The starting design is a 123-residue nanobody modelled against the CRISPR-associated protein Cas2 from Gammaproteobacteria, with all three CDRs resting on the target. None of the binders described here has been made or tested, so every structure and binding effect is a computed prediction.

Target: MATYLVMYDLVKHKDYNRLIEQIKTYPKWARPLESVWIIVCDQSSAEVRDHLMKFIDADDKLLVVKSGNYGAWKGITTTVSDWMKNNL

Starting design: QVQLVESGGGLVQAGGSLRLSCAASGRTDSIGTMAWFRQAPGKEREFVAAVLWSGSTYYADSVKGRFTISRDNAKNTVFLQMNSLKPEDTAVYYCAASEVNDALYTTEEYDYWGQGTQVTVSS

Structure prediction before any mutation:
Amino acid sequence: MATYLVMYDLVKHKDYNRLIEQIKTYPKWARPLESVWIIVCDQSSAEVRDHLMKFIDADDKLLVVKSGNYGAWKGITTTVSDWMKNNL
Amino acid sequence: QVQLVESGGGLVQAGGSLRLSCAASGRTDSIGTMAWFRQAPGKEREFVAAVLWSGSTYYADSVKGRFTISRDNAKNTVFLQMNSLKPEDTAVYYCAASEVNDALYTTEEYDYWGQGTQVTVSS
């Protein structure tokens, strides 16, 4: 299992909802920011990118980065904060 | 913000059935686990059932085989089908939703709560 940050920059349209639904298919996830999700899965970063890029447009941006196991944050809910402490 | 609104509570005879519904509205994209808790007078709020975004379900031992939780992800709605009701099921039933997808048994894992709906089971 590895933890990834999934980050995107999307143009407004219906494909946004499709991307979110696909992110939610991963075994564990949280959404600390509007365009940032954290997921835990057995796939590589390239495999996650290849899966999710099918659900965005050609002019959208997608970035998948493996967690370095450390982080600092501000203004995130207690539930997501506790989750991140346990899963980054 | 997410708002949760329960419905379907009421008075029912022992052995009867009720179906609770809870609709989520607002910024629902981040909702993972949805759940039902209940609180009887003089008792702590206790876990009843949870359903993950994937559809996986979890139940308190006291309700297994009698209660069924389900959800409609398109409508952001969770349901609790309560069969073979007993007087000890009498409580206020609360809908809950979490911003993570692996919340289960504890109230601290849930970010949003409904106002509650009364279920009363008479003998």

Numbering runs sequentially along each chain and follows no antibody scheme. In CDR1, Arg27 forms a salt bridge with target Glu34, Ser30 hydrogen-bonds to target Arg31, and Asp29 and Ile31 make backbone hydrogen bonds with target Lys24. Trp53 of CDR2 lies against the same lysine. In CDR3, Val100 sits among the target's helical residues Thr79, Val80 and Trp83, while Asn101 bonds to the target backbone at Pro27 and Trp29. Binder Asp102 pairs with target Lys28 and hydrogen-bonds to Trp83, and binder Asp111 hydrogen-bonds to target Thr79. Each step is compared with the incumbent, the best design up to that point.

The first step is Glu109Tyr in CDR3, and the predicted effect is strongly positive. Where the glutamate only grazes target Thr79, the tyrosine hydrogen-bonds to target Asn86. Binder Asp102 also settles against target Trp83, while contacts with target Ile20, Lys24 and Lys28 are lost elsewhere, so the gain may reflect a shift in seating as well as the new bond. This design becomes the incumbent.

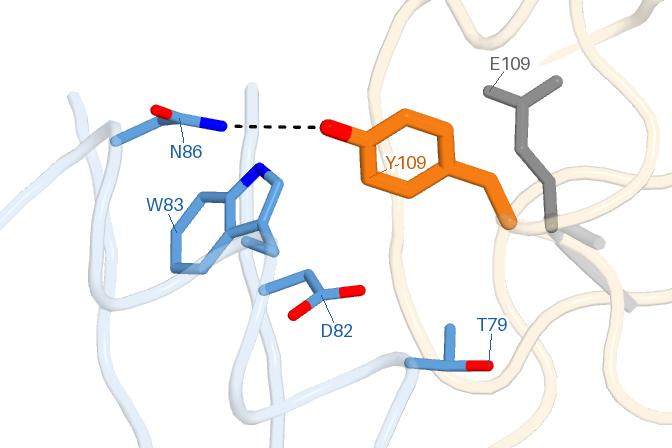
Glu109Tyr near target Thr79, Asp82, Trp83 and Asn86, with the old side chain gray, the new one orange and target residues blue. The close-ups each come from a single predicted structure, whose polar contacts are dashed; the text follows the consensus of the predictions, so the two can differ.

With Ile31Phe in CDR1, the nanobody is predicted to bind worse. Both side chains make only glancing contact with target Lys24 and Trp29, and binder Asp29 even gains a salt bridge with target Arg31. The contacts do not explain the decline, and the isoleucine stays.

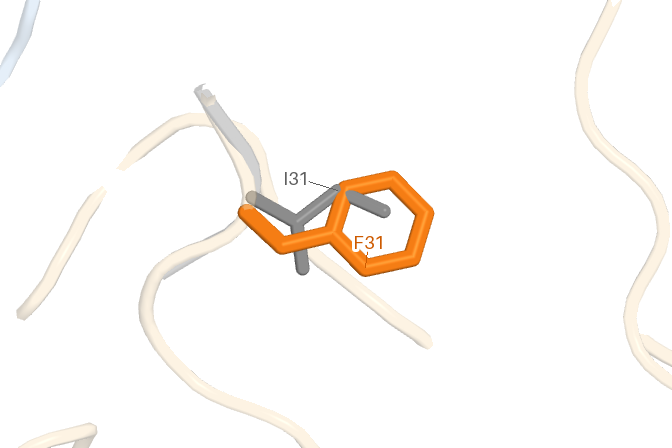
Ile31Phe, with no target residue near enough to be drawn.

Arg27Ile/Asp29Asn/Ser98Arg leaves predicted binding about the same. In CDR1, Ile27 gives up the salt bridge with target Glu34, while Asn29 keeps the backbone bond to target Lys24. In CDR3, Arg98 hardly reaches target Thr79, like the serine before it, but Tyr109 now lies against target Thr78, Thr79 and Asp82. The changes may offset one another or may each matter little. The incumbent stands.

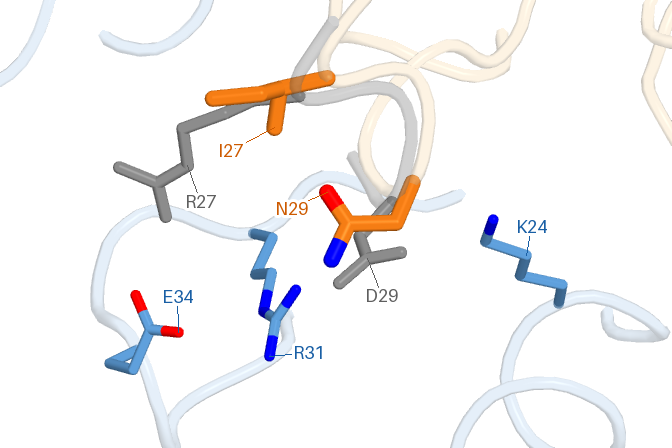
Asp29Asn and Arg27Ile with target Lys24, Arg31 and Glu34.

Arg27Asn, made alone, has an essentially neutral predicted effect and is not kept. The salt bridge with target Glu34 disappears, and the asparagine finds no lasting partner. This suggests that the bridge contributes little overall, as is common for ion pairs that compete with water.

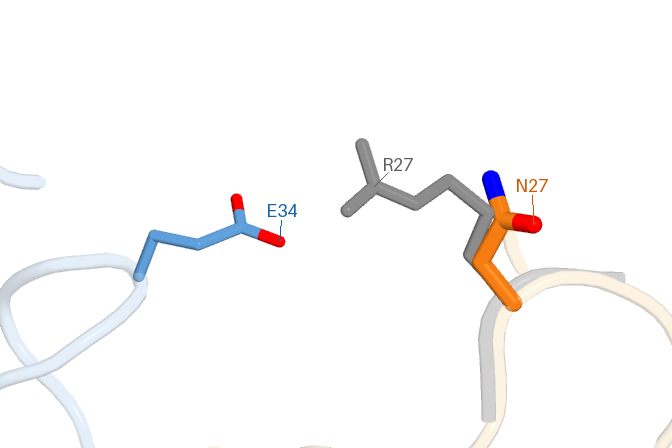
Arg27Asn beside target Glu34.

Next comes Asn101Gln/Tyr109Asp in CDR3, which is predicted to bind better. Gln101 keeps the backbone-to-backbone bond with target Trp29, but its side chain, longer by a methylene, bonds to the backbone of target Lys24 and Tyr26 in place of Pro27. Asp109 loses the bond to target Asn86 and only brushes Thr79, so that bond appears dispensable. Elsewhere, binder Asp29 pairs with target Arg31, binder Ile31 regains its backbone bond to target Lys24, and binder Trp53 meets target Glu21. Glutamine's reach is a plausible source of the gain, though the edits are not separated here. Both are carried forward.

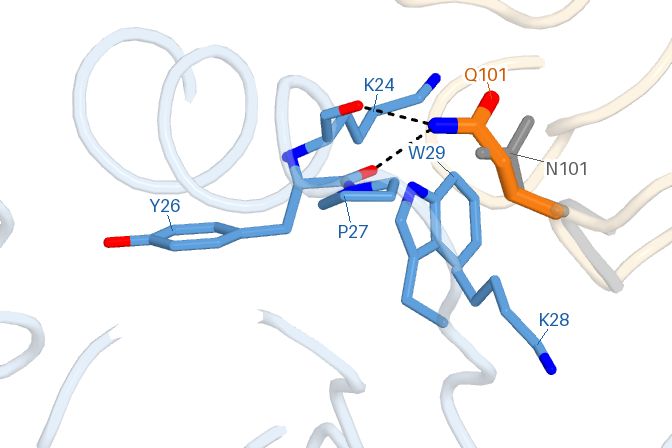
Asn101Gln alongside target Lys24, Tyr26, Pro27, Lys28 and Trp29.

For Ser30Gln/Ser98Tyr/Asp111Thr, the predicted effect is strongly negative. Gln30 in CDR1 loses the hydrogen bond to target Arg31, and Thr111 in CDR3 loses the one to target Thr79. Binder Tyr98 comes to rest on Thr79 while binder Val100 loses its hold there, as though the ring were displacing it. New contacts from binder Asp29 to target Tyr16 and from binder Glu99 to target Thr77 do not appear to compensate. No single edit can be blamed, and all are dropped.

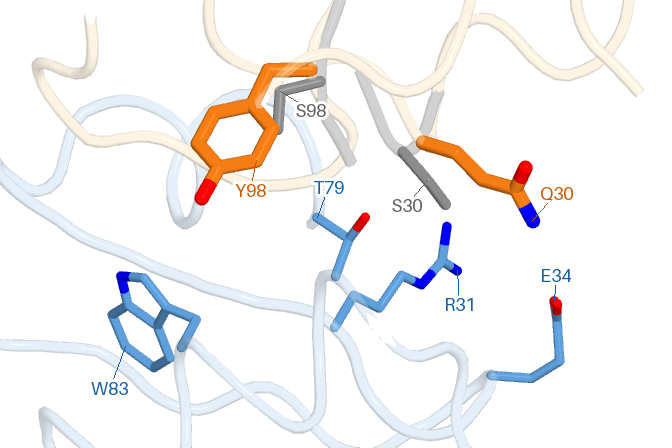
Ser30Gln and Ser98Tyr with target Arg31, Glu34, Thr79 and Trp83.

Trp53Tyr/Glu108Asp/Asp111Ser has a positive predicted effect. In CDR2, the tryptophan spans target Glu21, Lys24 and Thr25, whereas the tyrosine rests on Lys24 alone. In CDR3, Ser111 keeps the hydrogen bond to target Thr79 with a smaller, uncharged side chain, and position 108 remains at the fringe. Binder Glu99 now fits against target Thr77 and Val80. Smaller residues may let CDR3 seat more closely, but the credit belongs to the set, which joins the incumbent.

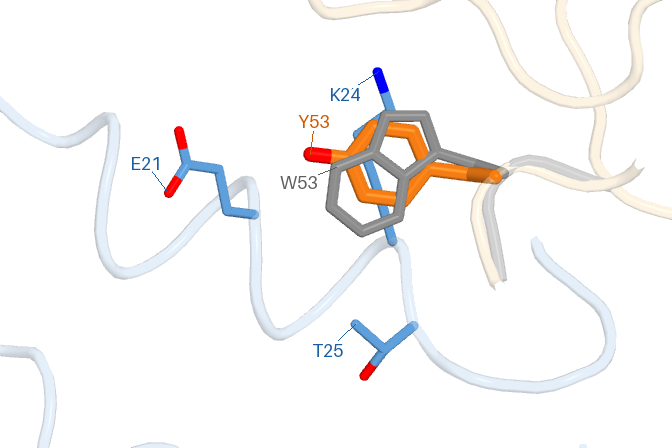
Trp53Tyr next to target Glu21, Lys24 and Thr25.

The variant Ile31Thr/Tyr53Trp/Asp109Glu is predicted to bind worse and is set aside. Thr31 preserves the backbone bond to target Lys24, Trp53 adds contact with target Glu21, and Glu109 stays as marginal to target Thr79 as the aspartate. Nothing in these contacts accounts for the loss, though the step shows that a ring can touch more of the target without the design improving.

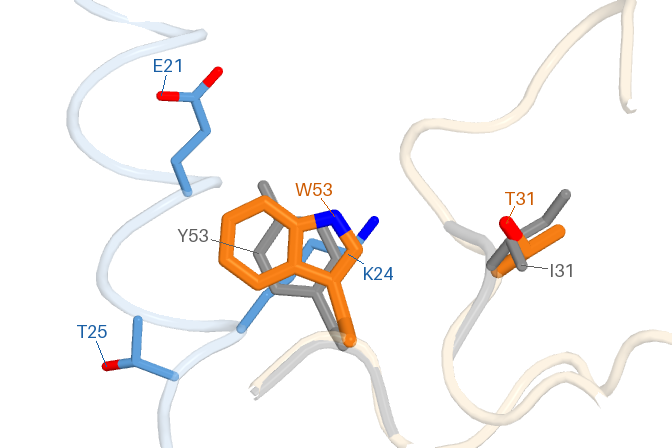
Tyr53Trp and Ile31Thr with target Glu21, Lys24 and Thr25.

Arg27Asp reverses a charge in CDR1, with little change in predicted binding. Removing the arginine ends both its attraction to target Glu34 and its close approach to the like-charged target Arg31, and the aspartate makes no stable contact. Binder Asp29 loses its bridge to Arg31, while binder Tyr53 picks up target Glu21. Position 27 again looks tolerant, and the incumbent is unchanged.

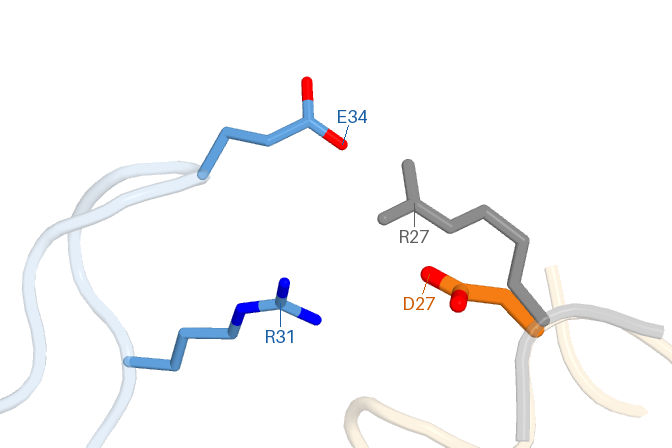
Arg27Asp near target Arg31 and Glu34.

Val100Lys in CDR3 is predicted to bind far worse. The valine nestles among target Ala30, Thr79, Val80 and Trp83. The lysine retains much of this and bonds to the Thr79 backbone, but loses Val80, and binder Glu99 no longer lies snugly against target Thr77 and Val80. A long, charged side chain probably costs too much to accommodate in this largely nonpolar patch. Valine is retained.

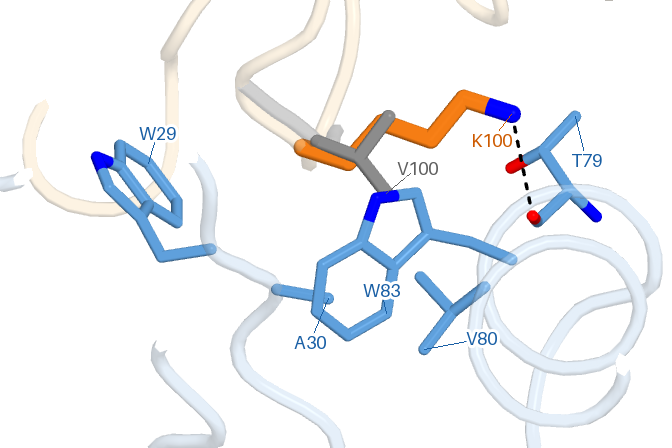
Val100Lys among target Trp29, Ala30, Thr79, Val80 and Trp83.

The predicted effect of Asp29Val in CDR1 is negative. The backbone bond to target Lys24 survives, but the salt bridge with target Arg31 goes, as does the hydrogen bond from binder Ser30 to that arginine. Since Arg27Asp loses the same bridge at no evident cost, the trouble may lie in releasing both contacts together, or in placing a branched nonpolar group at a polar site. Asp29 stays.

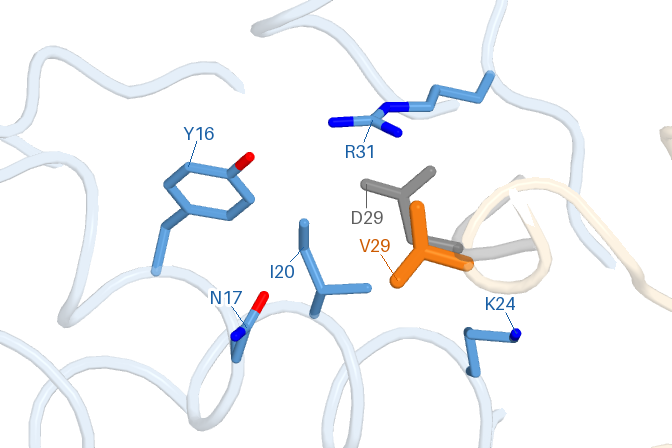
Asp29Val with target Tyr16, Asn17, Ile20, Lys24 and Arg31.

With Asp29Gln/Gln101Val, the design is predicted to bind much worse and is discarded. It cannot be placed reliably on the target, so its new contacts are unknown. Chemically, Gln29 lacks the charge that pairs with target Arg31, and the Val101 side chain cannot hydrogen-bond to the backbone of target Lys24 and Tyr26. Either could contribute.

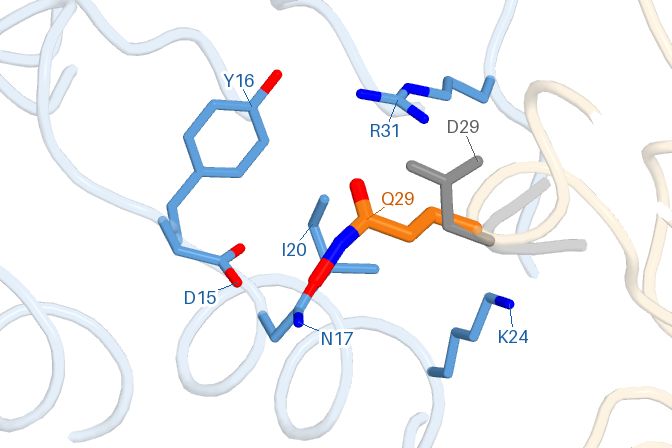
Asp29Gln with target Asp15, Tyr16, Asn17, Ile20, Lys24 and Arg31.

Ser30Gly/Gly32Pro, within CDR1, has a large negative predicted effect. Gly30 has no hydroxyl to offer target Arg31. Pro32 presses against target Trp29 and binder Tyr53 gains a bond to target Glu21, but binder Arg27 parts from target Glu34 and binder Asp29 loses its backbone bond to target Lys24. Glycine and proline both alter the shapes a backbone can take, so a rearranged loop is a likely cause. Neither edit is kept.

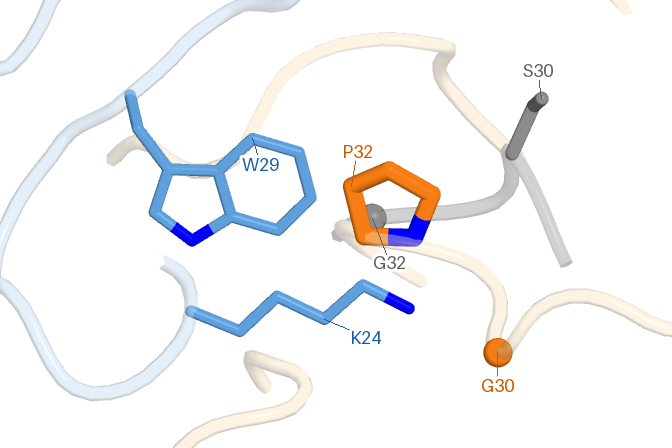
Ser30Gly and Gly32Pro near target Lys24 and Trp29, with the old binder laid onto the new pose.

After Asp102Tyr in CDR3, predicted binding is far worse. The aspartate lies against target Lys28 and Trp83, forming a salt bridge with the first and a hydrogen bond with the second. Tyrosine merely leans on Lys28. As a lone edit, this is good evidence that the site favors a compact carboxylate able to serve both partners, and the incumbent keeps it.

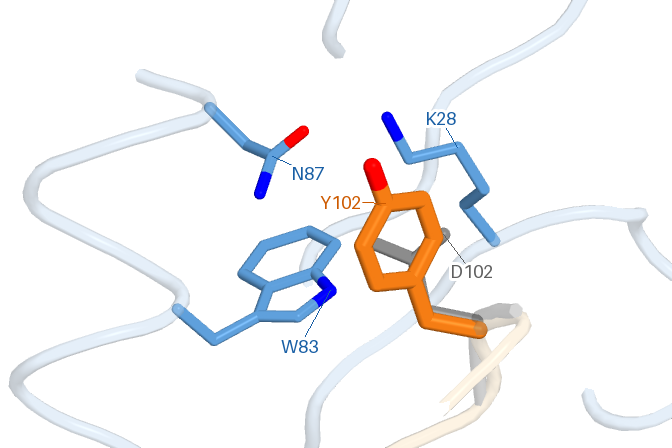
Asp102Tyr beside target Lys28, Trp83 and Asn87.

Tyr53Trp/Gln101Asn/Asp109Glu restores three starting residues, and the predicted effect is strongly negative. Asn101 bonds to the target backbone at Pro27 and Trp29 and no longer reaches Lys24 and Tyr26, while binder positions 53 and 109 keep similar contacts. Close fits are also lost between binder Ser54 and target Thr25, binder Val100 and target Ala30, and binder Asp102 and target Trp83. This is consistent with glutamine helping to seat the loop, without isolating its role. The incumbent holds.

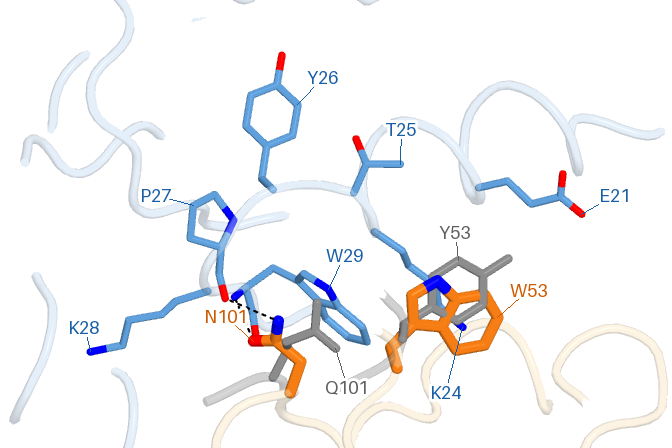
Gln101Asn and Tyr53Trp with target Glu21 and Lys24 through Trp29.

The related set Tyr53Trp/Gln101Asn/Ser111Asp is predicted to bind worse and is not adopted. Asn101 again trades target Lys24 and Tyr26 for Pro27. Trp53 adds contact with target Trp29 and Asp111 fits more closely against target Thr79, but CDR1 loses the Asp29 bridge to target Arg31 and the Ile31 backbone bond to target Lys24. The smaller penalty than in the preceding step could come from either binder position 109 or 111.

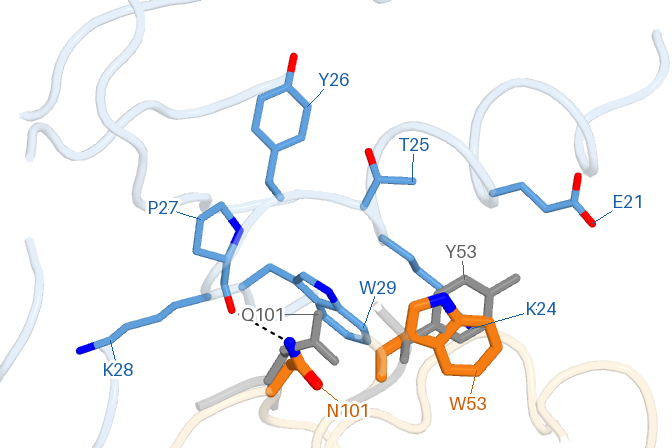
Gln101Asn and Tyr53Trp facing target Glu21 and the stretch from Lys24 to Trp29.

For Ile31Tyr/Asp102Met, the predicted effect is large and negative. Tyr31 maintains the backbone bond to target Lys24. Met102 still lies against target Lys28 and Trp83 but makes neither the salt bridge nor the hydrogen bond, which suggests that filling the space is not enough. The aromatic residue at binder position 31 may share the blame, given Ile31Phe. Both edits are dropped.

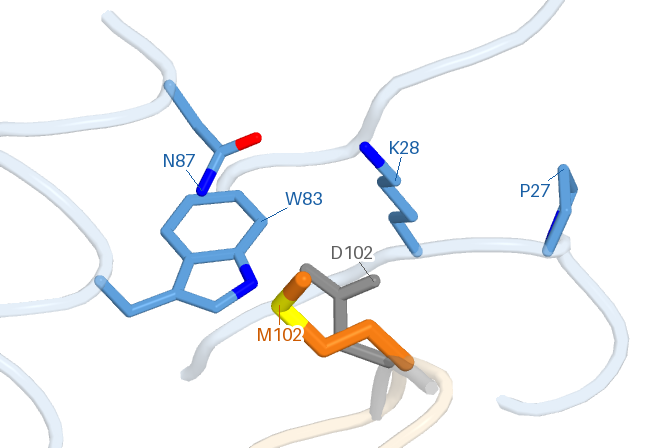
Asp102Met with target Pro27, Lys28, Trp83 and Asn87.

The best design overall is the incumbent from the seventh step, which differs from the start by Trp53Tyr/Asn101Gln/Glu108Asp/Glu109Asp/Asp111Ser. It is predicted to bind far better than the starting design, and its interface is modelled with confidence.

Final design: QVQLVESGGGLVQAGGSLRLSCAASGRTDSIGTMAWFRQAPGKEREFVAAVLYSGSTYYADSVKGRFTISRDNAKNTVFLQMNSLKPEDTAVYYCAASEVQDALYTTDDYSYWGQGTQVTVSS

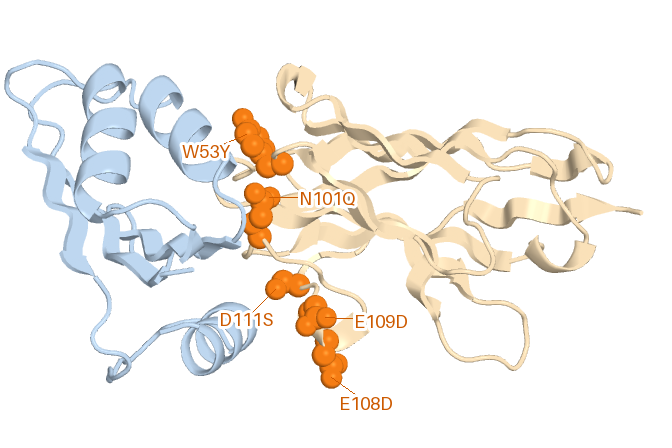
The whole final complex, with the target pale blue, the binder pale orange and side chains that differ from the start as orange spheres.

Against this target, the predictions favor an interface centred on binder positions 100 to 102. Position 100 suits a compact nonpolar residue such as valine, facing target Ala30, Thr79, Val80 and Trp83. Position 102 suits aspartate, which engages target Lys28 and Trp83 together. At 101, the best designs carry a glutamine that reaches the target backbone at Lys24 and Tyr26. The top design adds Tyr53 against target Lys24 and Ser111 bonded to target Thr79, although support for these three residues comes only from combined edits.

In CDR1, the predictions favor Asp29 and Ser30 as polar partners for target Arg31, with Ile31 and Gly32 left in place. Binder position 27 accepts varied side chains despite its salt bridge, while 109 can affect predicted binding substantially without any one contact being required. The changes to avoid are a positive charge at 100, loss of the carboxylate at 102, valine at 29, aromatic rings at 31, and paired glycine and proline edits likely to reshape CDR1.